# Side-chain replacements in a minibinder for a DUF5675 protein

The target was a DUF5675 domain-containing protein from Bacteroidales.

Target sequence: MELTLNRIVKDKAYTLGKLLVDGEEFCHTLEPRWRSPEARKVPGRTAIPAGRYPVVITLSPKFKQWLPLLLHVPNFEGIRIHAGNTVKDTKGCILVGENTEKGVLSDSRLWVDRLKQRIVDAKERGEGVWITVDN

Starting minibinder: DLIEKIIKAMEAVKKGEKPEVKVPPEYGPISFLEFTKKNGRYSQIFIRPDGRVYRGQELTESEFEAVLKALRQ

Structure prediction before any mutation:
Amino acid sequence: MELTLNRIVKDKAYTLGKLLVDGEEFCHTLEPRWRSPEARKVPGRTAIPAGRYPVVITLSPKFKQWLPLLLHVPNFEGIRIHAGNTVKDTKGCILVGENTEKGVLSDSRLWVDRLKQRIVDAKERGEGVWITVDN
Amino acid sequence: DLIEKIIKAMEAVKKGEKPEVKVPPEYGPISFLEFTKKNGRYSQIFIRPDGRVYRGQELTESEFEAVLKALRQ
């Protein structure tokens, strides 16, 4: 199963994206501010670098929930896909939901649950799960 | 708690054990986790209450360590 995160709005405070599952539009995403590869990383306020990352489901110590985890994200630790409404809810993790107003996601928990089910179903078929993050 | 049991099981599989962790009902539809190591690759196996099994993606040692580190956060 291939997830694709296409970054569509690079605001000074946040990055709005679109998540595709196997090439089909799925939901919107929210991340911290995108910075060029040459720019200095601002801890807790920087979107993860573009790349292709393995995705596994593990128990989150912070959320006490089974959540997607991106592996081998350069210079970042513990990058997950989880629920949240604004950029204040992330320090580098990918929030998912429906973009209802500038910089805001709604129904985030619903979209996390839907995504988790898609990931679990793919793994039950014996498929690997990957996310490609595009600038 | 459950996270500590999972960490302990992951450390045990590195030593060649075949640990199983019982998952409490409040953590969703999973009843057990099993961990296996074969040919330098690690797998996490999720067992549902009905006995259905799904296998996690095979992980290299470095990927397995990345998961373990994330659990300790």
């Amino acid at each position: 199963m291939e997830l694709t995160l296409n970054r569509i709005v690079k605001d000074k405070a946040y990055t709005l994206g679109k998540l595709l599952v196997d090439g089909e539009e799925f939901c919107h995403t929210l991340e911290p501010r995108w910075r060029s590869p040459e720019a200095r990383k601002v801890p807790g306020r920087t979107a993860i670098p573009a790349g292709r990352y393995p995705v596994v489901i593990t128990l989150s110590p912070k959320f006490k929930q089974w959540l997607p985890l991106l592996l081998h994200v350069p210079n970042f630790e513990g990058i997950r896909i989880h629920a949240g409404n604004t950029v204040k809810d992330t320090k580098g993790c990918i929030l998912v939901g429906e973009n209802t107003e500038k910089g805001v996601l709604s129904d985030s928990r619903l979209w996390v649950d839907r995504l988790k089910q898609r990931i679990v179903d793919a793994k039950e078929r014996g498929e690997g799960v990957w996310i490609t993050v595009d600038n | 708690d459950l996270i500590e049991k999972i960490i302990k099981a992951m450390e045990a599989v590195k030593k060649g054990e075949k640990p199983e962790v019982k998952v409490p009902p409040e953590y969703g539809p999973i009843s057990f986790l099993e961990f296996t190591k074969k040919n330098g690759r690690y797998s996490q196996i999720f067992i549902r209450p009905d006995g259905r099994v799904y296998r996690g993606q095979e992980l290299t040692e470095s990927e397995f360590e990345a998961v373990l580190k994330a659990l300790r956060q």

Nothing was measured in the laboratory: all structures and effects on binding are a model's predictions.

## Step 1: K69N

K69N scored about level with the starting design, which remained the current lead. In the binder's second helix, K69 had formed a salt bridge with target E77, whereas the shorter, neutral asparagine only grazed it. That charge pair apparently contributed little.

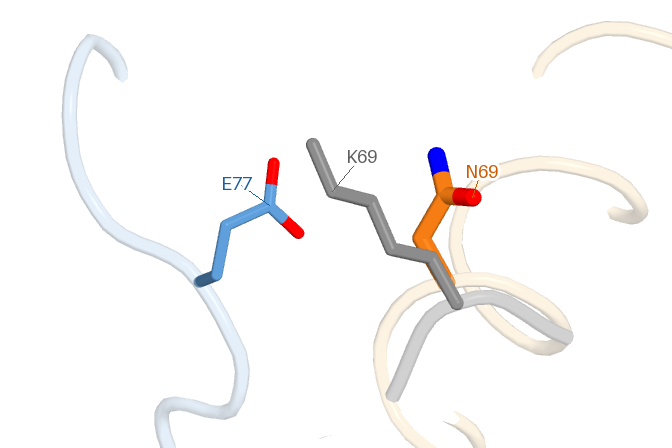
K69N near target E77, with the old side chain gray, the new one orange and target residues blue. These views use one predicted model apiece and draw its polar contacts as dashes; a bond that most other predictions lack is treated as absent in the text.

## Step 2: V23L/K69H/Q73F

V23L/K69H/Q73F was predicted to weaken binding. Binder loop residue V23 had brushed target W66, while K69 and the terminal Q73 had rested against target E77. The variant could not be placed reliably on the target, so contacts offered no explanation.

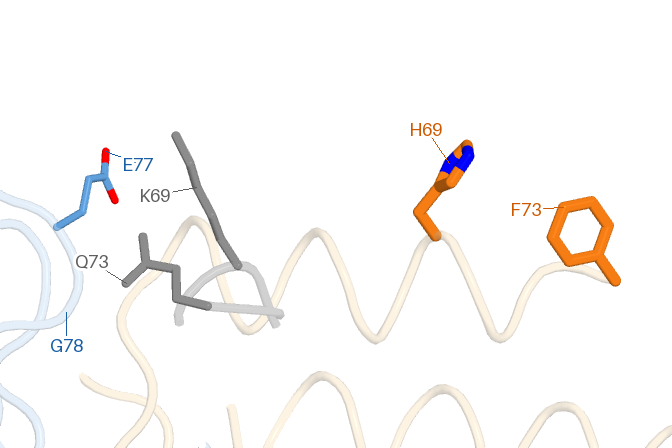
Q73F and K69H near target E77 and G78, overlaid on the earlier pose.

## Step 3: A66E

With A66E, computed binding went up, and this variant became the current lead. In the second helix, alanine had scarcely reached the target. Glutamate lay against target L71 and hydrogen-bonded to the backbone of target H72, while binder E63 gained a hydrogen bond to that histidine. The longer reach and polar tip probably outweighed the packing lost at binder L33 and V67.

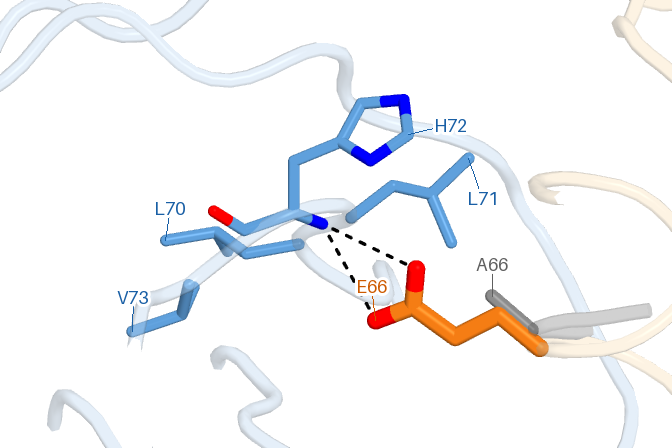
A66E beside target L70, L71, H72 and V73.

## Step 4: R55K

R55K left computed binding essentially unchanged and was not kept. This position in the binder's fourth strand skimmed target K123 with either side chain, and the charge stayed positive.

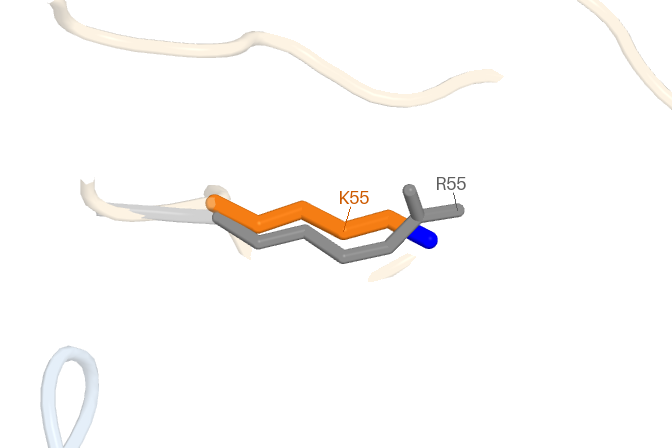
R55K, with no target residue close enough to be drawn.

## Step 5: Y27W/Q73L

Y27W/Q73L scored far below the current lead. Binder loop residue Y27 had nestled against target L59 and K64, with a backbone hydrogen bond to target W66, and Q73 had hydrogen-bonded to target E77. No dependable binding arrangement emerged. Tryptophan may have been too bulky, but leucine also removed a polar group.

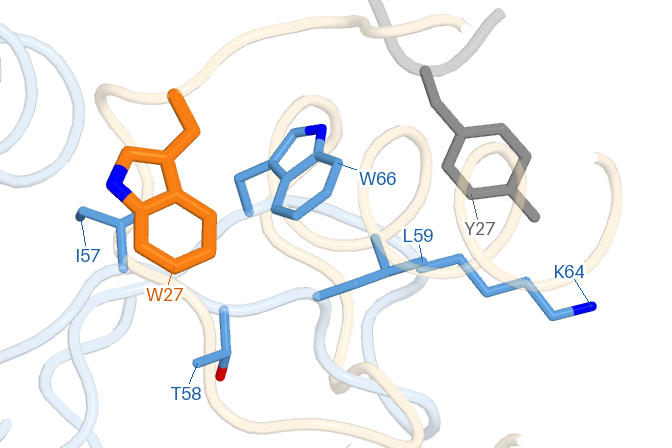
Y27W near target I57, T58, L59, K64 and W66, overlaid on the earlier pose.

## Step 6: I3V/E63R/E66A

For I3V/E63R/E66A, computed binding went down. Valine in the first helix preserved the contacts with target L59 and P61. In the second helix, arginine lay against target P54, L71 and W130, and both glutamates' hydrogen bonds to target H72 disappeared. Losing these was a plausible cause, since the replacements included a reversal of step 3.

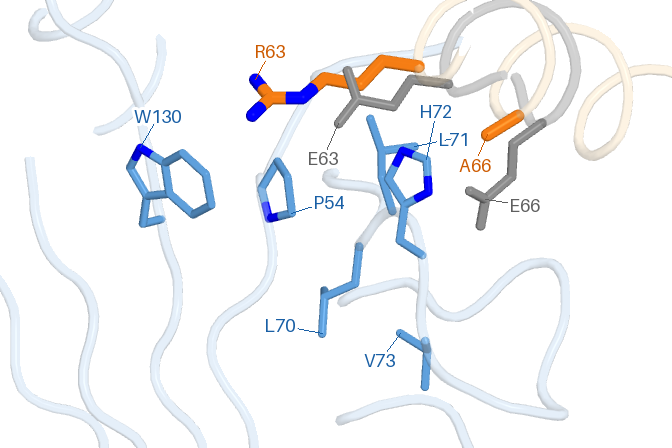
E63R and E66A near target P54, L71, H72 and W130.

## Step 7: Y54I/G56E

Y54I/G56E was predicted to strengthen binding greatly and became the current lead. Isoleucine in the fourth strand still met target V120 but lost tyrosine's contact with target E124. In the following loop, glycine had made no lasting contact. Glutamate lay along target V56, I57 and K123, hydrogen-bonded to the I57 backbone and formed a salt bridge with K123. Binder F46 also reached target I57. The new contacts pointed toward glutamate, although this step could not separate the replacements.

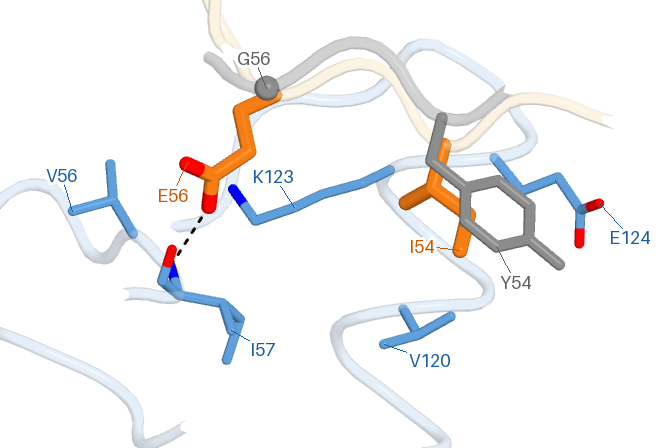
Y54I and G56E among target V56, I57, V120, K123 and E124.

## Step 8: Y27I/E56I/E63Q

Y27I/E56I/E63Q scored far below the current lead. Binder I27 touched only target W66, giving up target L59 and K64. Binder I56 stayed against target K123, with a backbone hydrogen bond, but lost the salt bridge and the bond to target I57. Q63 lost the hydrogen bond to target H72. Any of these losses could have contributed.

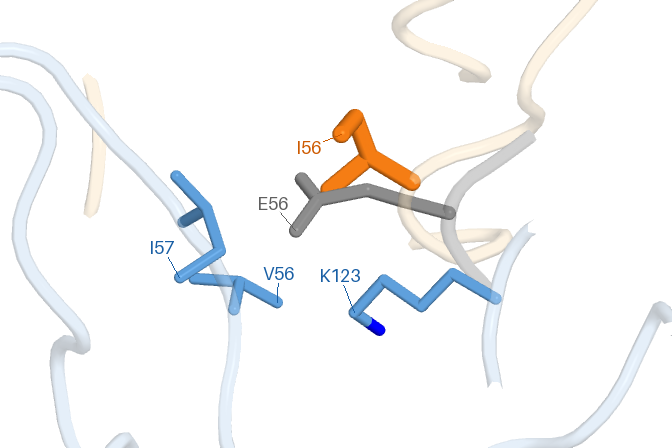
E56I near target V56, I57 and K123.

## Step 9: P25Y/Q57N/A70V

P25Y/Q57N/A70V made no appreciable difference to computed binding, so the current lead stood. Binder loop position 25 stayed clear of the target. In another loop, N57 retained glutamine's hydrogen bonds to target K123 and the V129 backbone. V70, in the second helix, still met target L69 and added target G78. Preserving the polar contacts may have made the set tolerable.

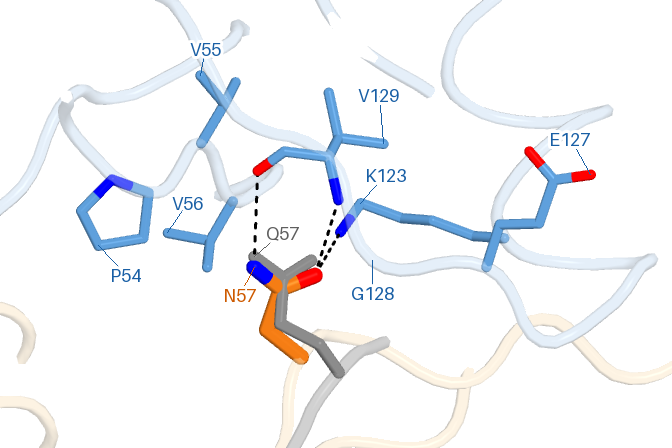
Q57N near target V56, K123, G128 and V129.

## Step 10: I6A/E66G

Computed binding went down sharply with I6A/E66G. Shortening I6 in the first helix removed its contact with target L59, and glycine abandoned target L71 and H72. Binder Y27 and E56 lost hydrogen bonds too. Both replacements stripped away interface atoms, and glycine may also have loosened the second helix.

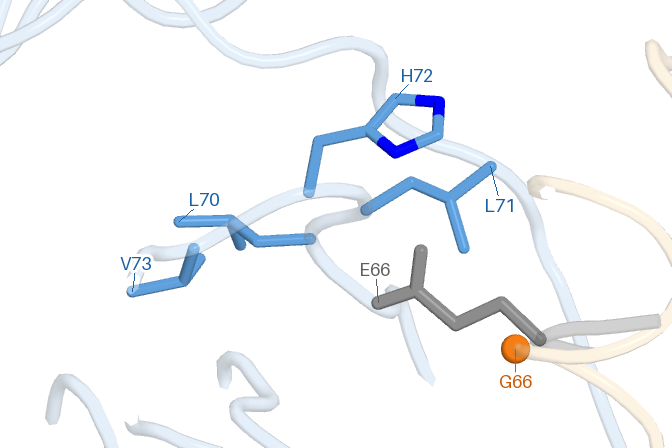
E66G beside target L70, L71, H72 and V73.

## Step 11: E56F

E56F was predicted to weaken binding. The ring still rested on target I57 and K123 but could supply neither glutamate's hydrogen bond nor its salt bridge. Binder Q44 and F46 also lost their links to target I57. This single replacement suggested that hydrophobic bulk could not stand in for the carboxylate.

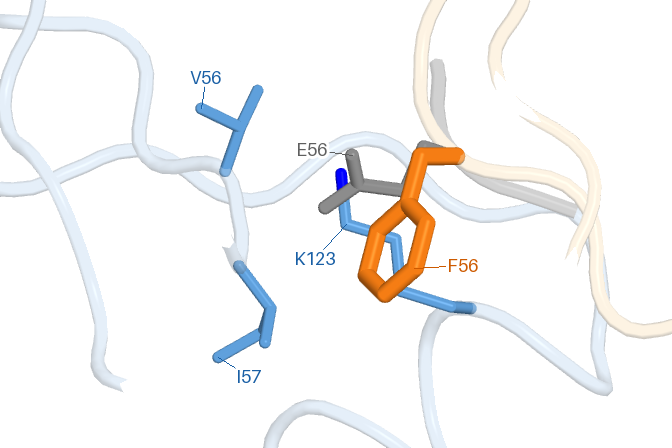
E56F against target V56, I57 and K123.

## Step 12: E56K

E56K scored far below the current lead. Lysine held no persistent target contact, and the salt bridge between binder R48 and target E124 vanished as well. Repulsion from target K123 would explain why a positive charge fared worse here than neutral phenylalanine.

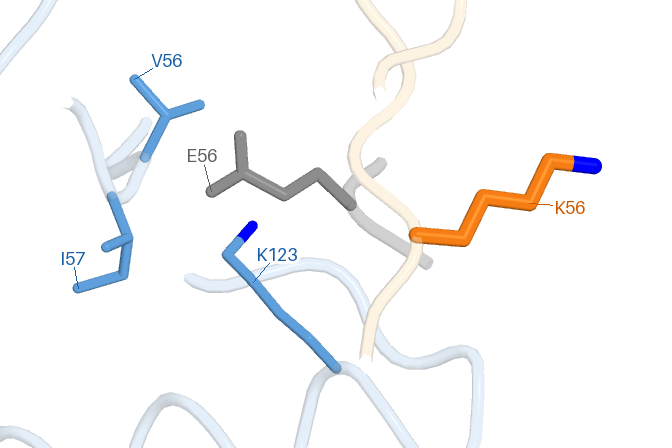
E56K near target V56, I57 and K123.

## Step 13: E63L/K69N/A70R

E63L/K69N/A70R was predicted to weaken binding substantially. Along the second helix, leucine kept the packing against target L71 and H72 but lost the hydrogen bond, asparagine left target E77, and arginine met target G78 instead of target L69. K69N alone had been neutral earlier, so suspicion fell on the other replacements.

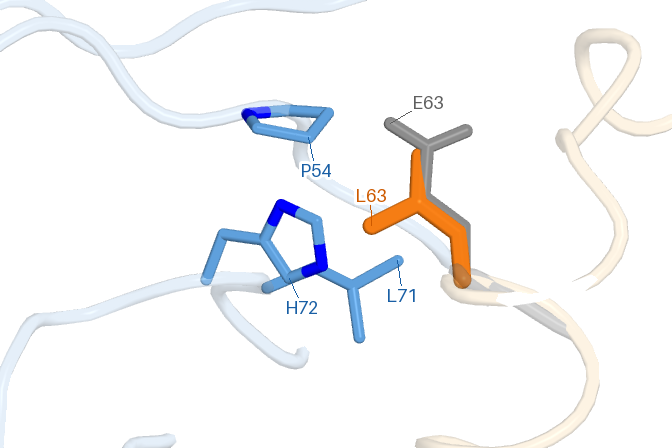
E63L near target P54, L71 and H72.

## Step 14: I3T/F46H/R48P

With I3T/F46H/R48P, computed binding went down steeply. Binder I3 had covered target L59 and P61. In the third strand, F46 had met target I57 and W66, and R48 had paired with target E124. The variant's placement was uncertain. Polar groups may have suited those hydrophobic patches poorly, and proline could have distorted the strand.

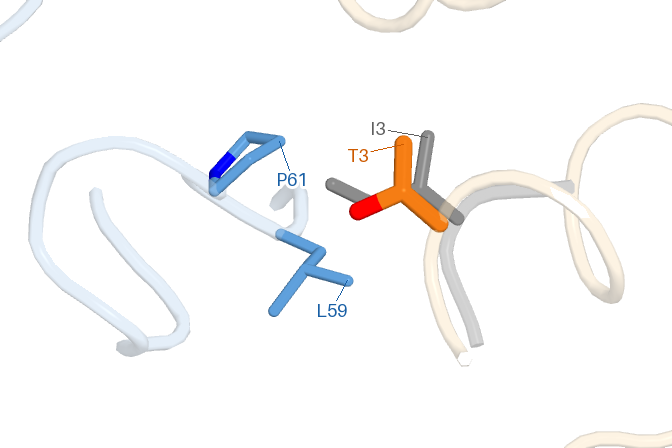
I3T near target L59 and P61.

## Step 15: V23G/R55D

V23G/R55D scored far below the current lead, and no trustworthy complex was obtained. Binder V23 and R55 had only brushed target W66 and K123, respectively, so their contacts did not explain the drop. They may instead have supported the binder's own shape.

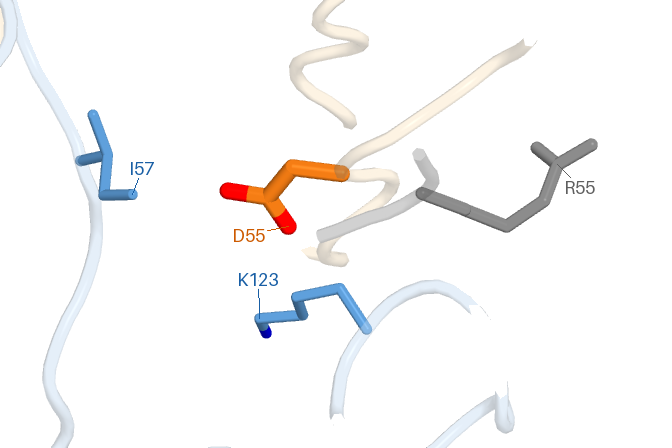
R55D near target I57 and K123.

## Step 16: E56G/Q57N/E65D

Computed binding went down for E56G/Q57N/E65D. Glycine surrendered glutamate's contacts with target V56, I57 and K123. Binder N57 kept only its hydrogen bond to target K123, and position 65 in the second helix remained out of contact. Since Q57N had been tolerated in step 9, the missing E56 was the likeliest cause.

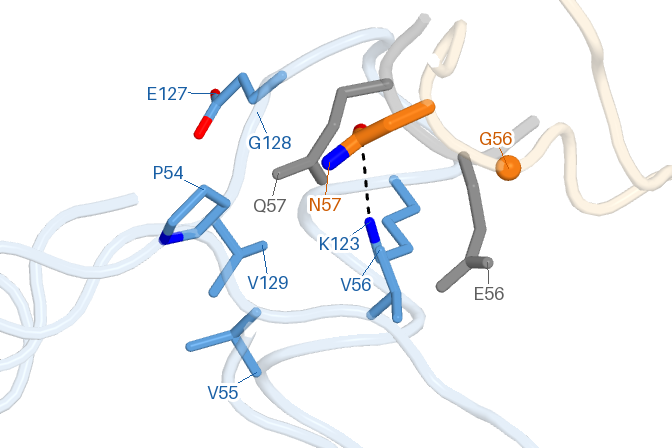
Q57N and E56G near target V56, K123, G128 and V129.

## Step 17: Q57S/E66A

Q57S/E66A scored below the current lead. Serine, apparently too short, lost the hydrogen bonds to target K123 and V129 and merely grazed target G128. Alanine again gave up the bond to the target H72 backbone, which left serine's own cost unresolved.

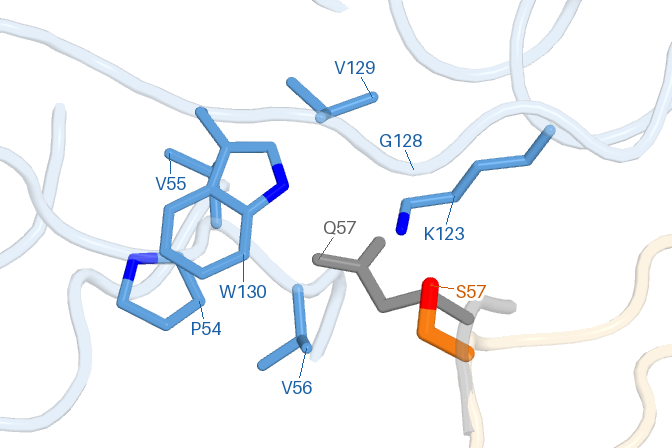
Q57S near target V56, K123, G128 and V129.

## Step 18: L2V/V53E/L59Y

L2V/V53E/L59Y was predicted to strengthen binding and became the current lead. Valine in the first helix largely withdrew from target L59, and E53 in the fourth strand made no lasting contact. At binder loop position 59, leucine had hardly reached target V56 and L71, whereas tyrosine packed against both. The larger ring plausibly filled a gap, although it was never tried alone.

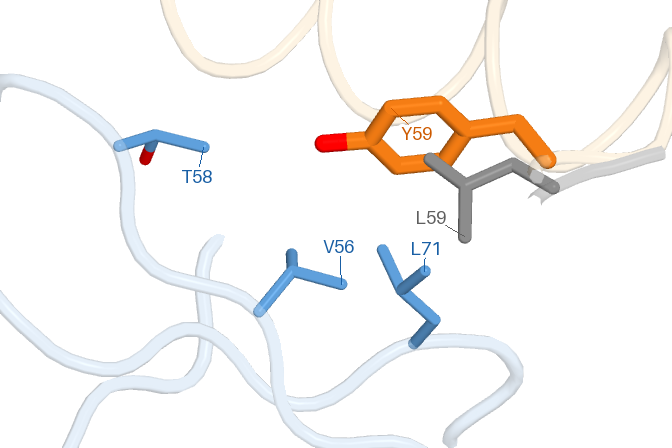
L59Y near target V56, T58 and L71.

## The final design and the target's preferences

The best design carried L2V/V53E/Y54I/G56E/L59Y/A66E. It scored far above the start, with a confidently predicted interface.

Final sequence: DVIEKIIKAMEAVKKGEKPEVKVPPEYGPISFLEFTKKNGRYSQIFIRPDGREIREQEYTESEFEEVLKALRQ

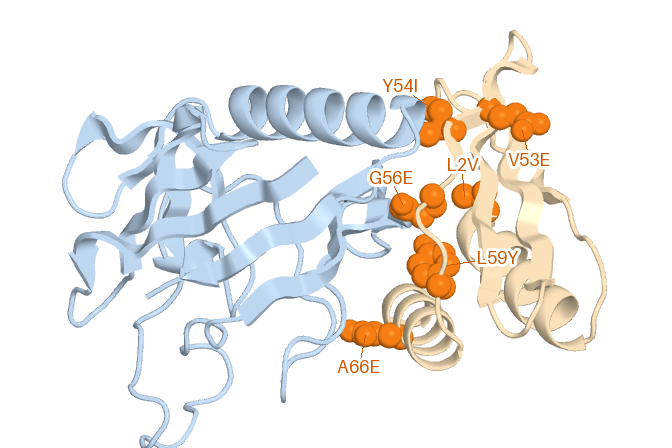
The final complex, with the target pale blue, the binder pale orange and side chains that differ from the start as orange spheres.

The predictions most clearly favored glutamate at binder positions 56 and 66, where it reached exposed target backbone at I57 and H72, respectively. E56 also paired with target K123, and both an aromatic ring and a positive charge were disfavored in its place.

Evidence from combined replacements was less direct. It favored keeping E63 beside target H72, and an amide at binder position 57 to reach target K123 and V129. It also favored hydrophobic or aromatic side chains at binder I3, I6, Y27, F46 and Y59, facing target V56, I57, L59, P61, W66 and L71. Binder K69's salt bridge, by contrast, appeared dispensable.

The predictions argued against trimming the glutamates, making the hydrophobic contacts polar, placing proline at binder R48, or assuming that peripheral residues such as binder V23 and R55 could be changed freely.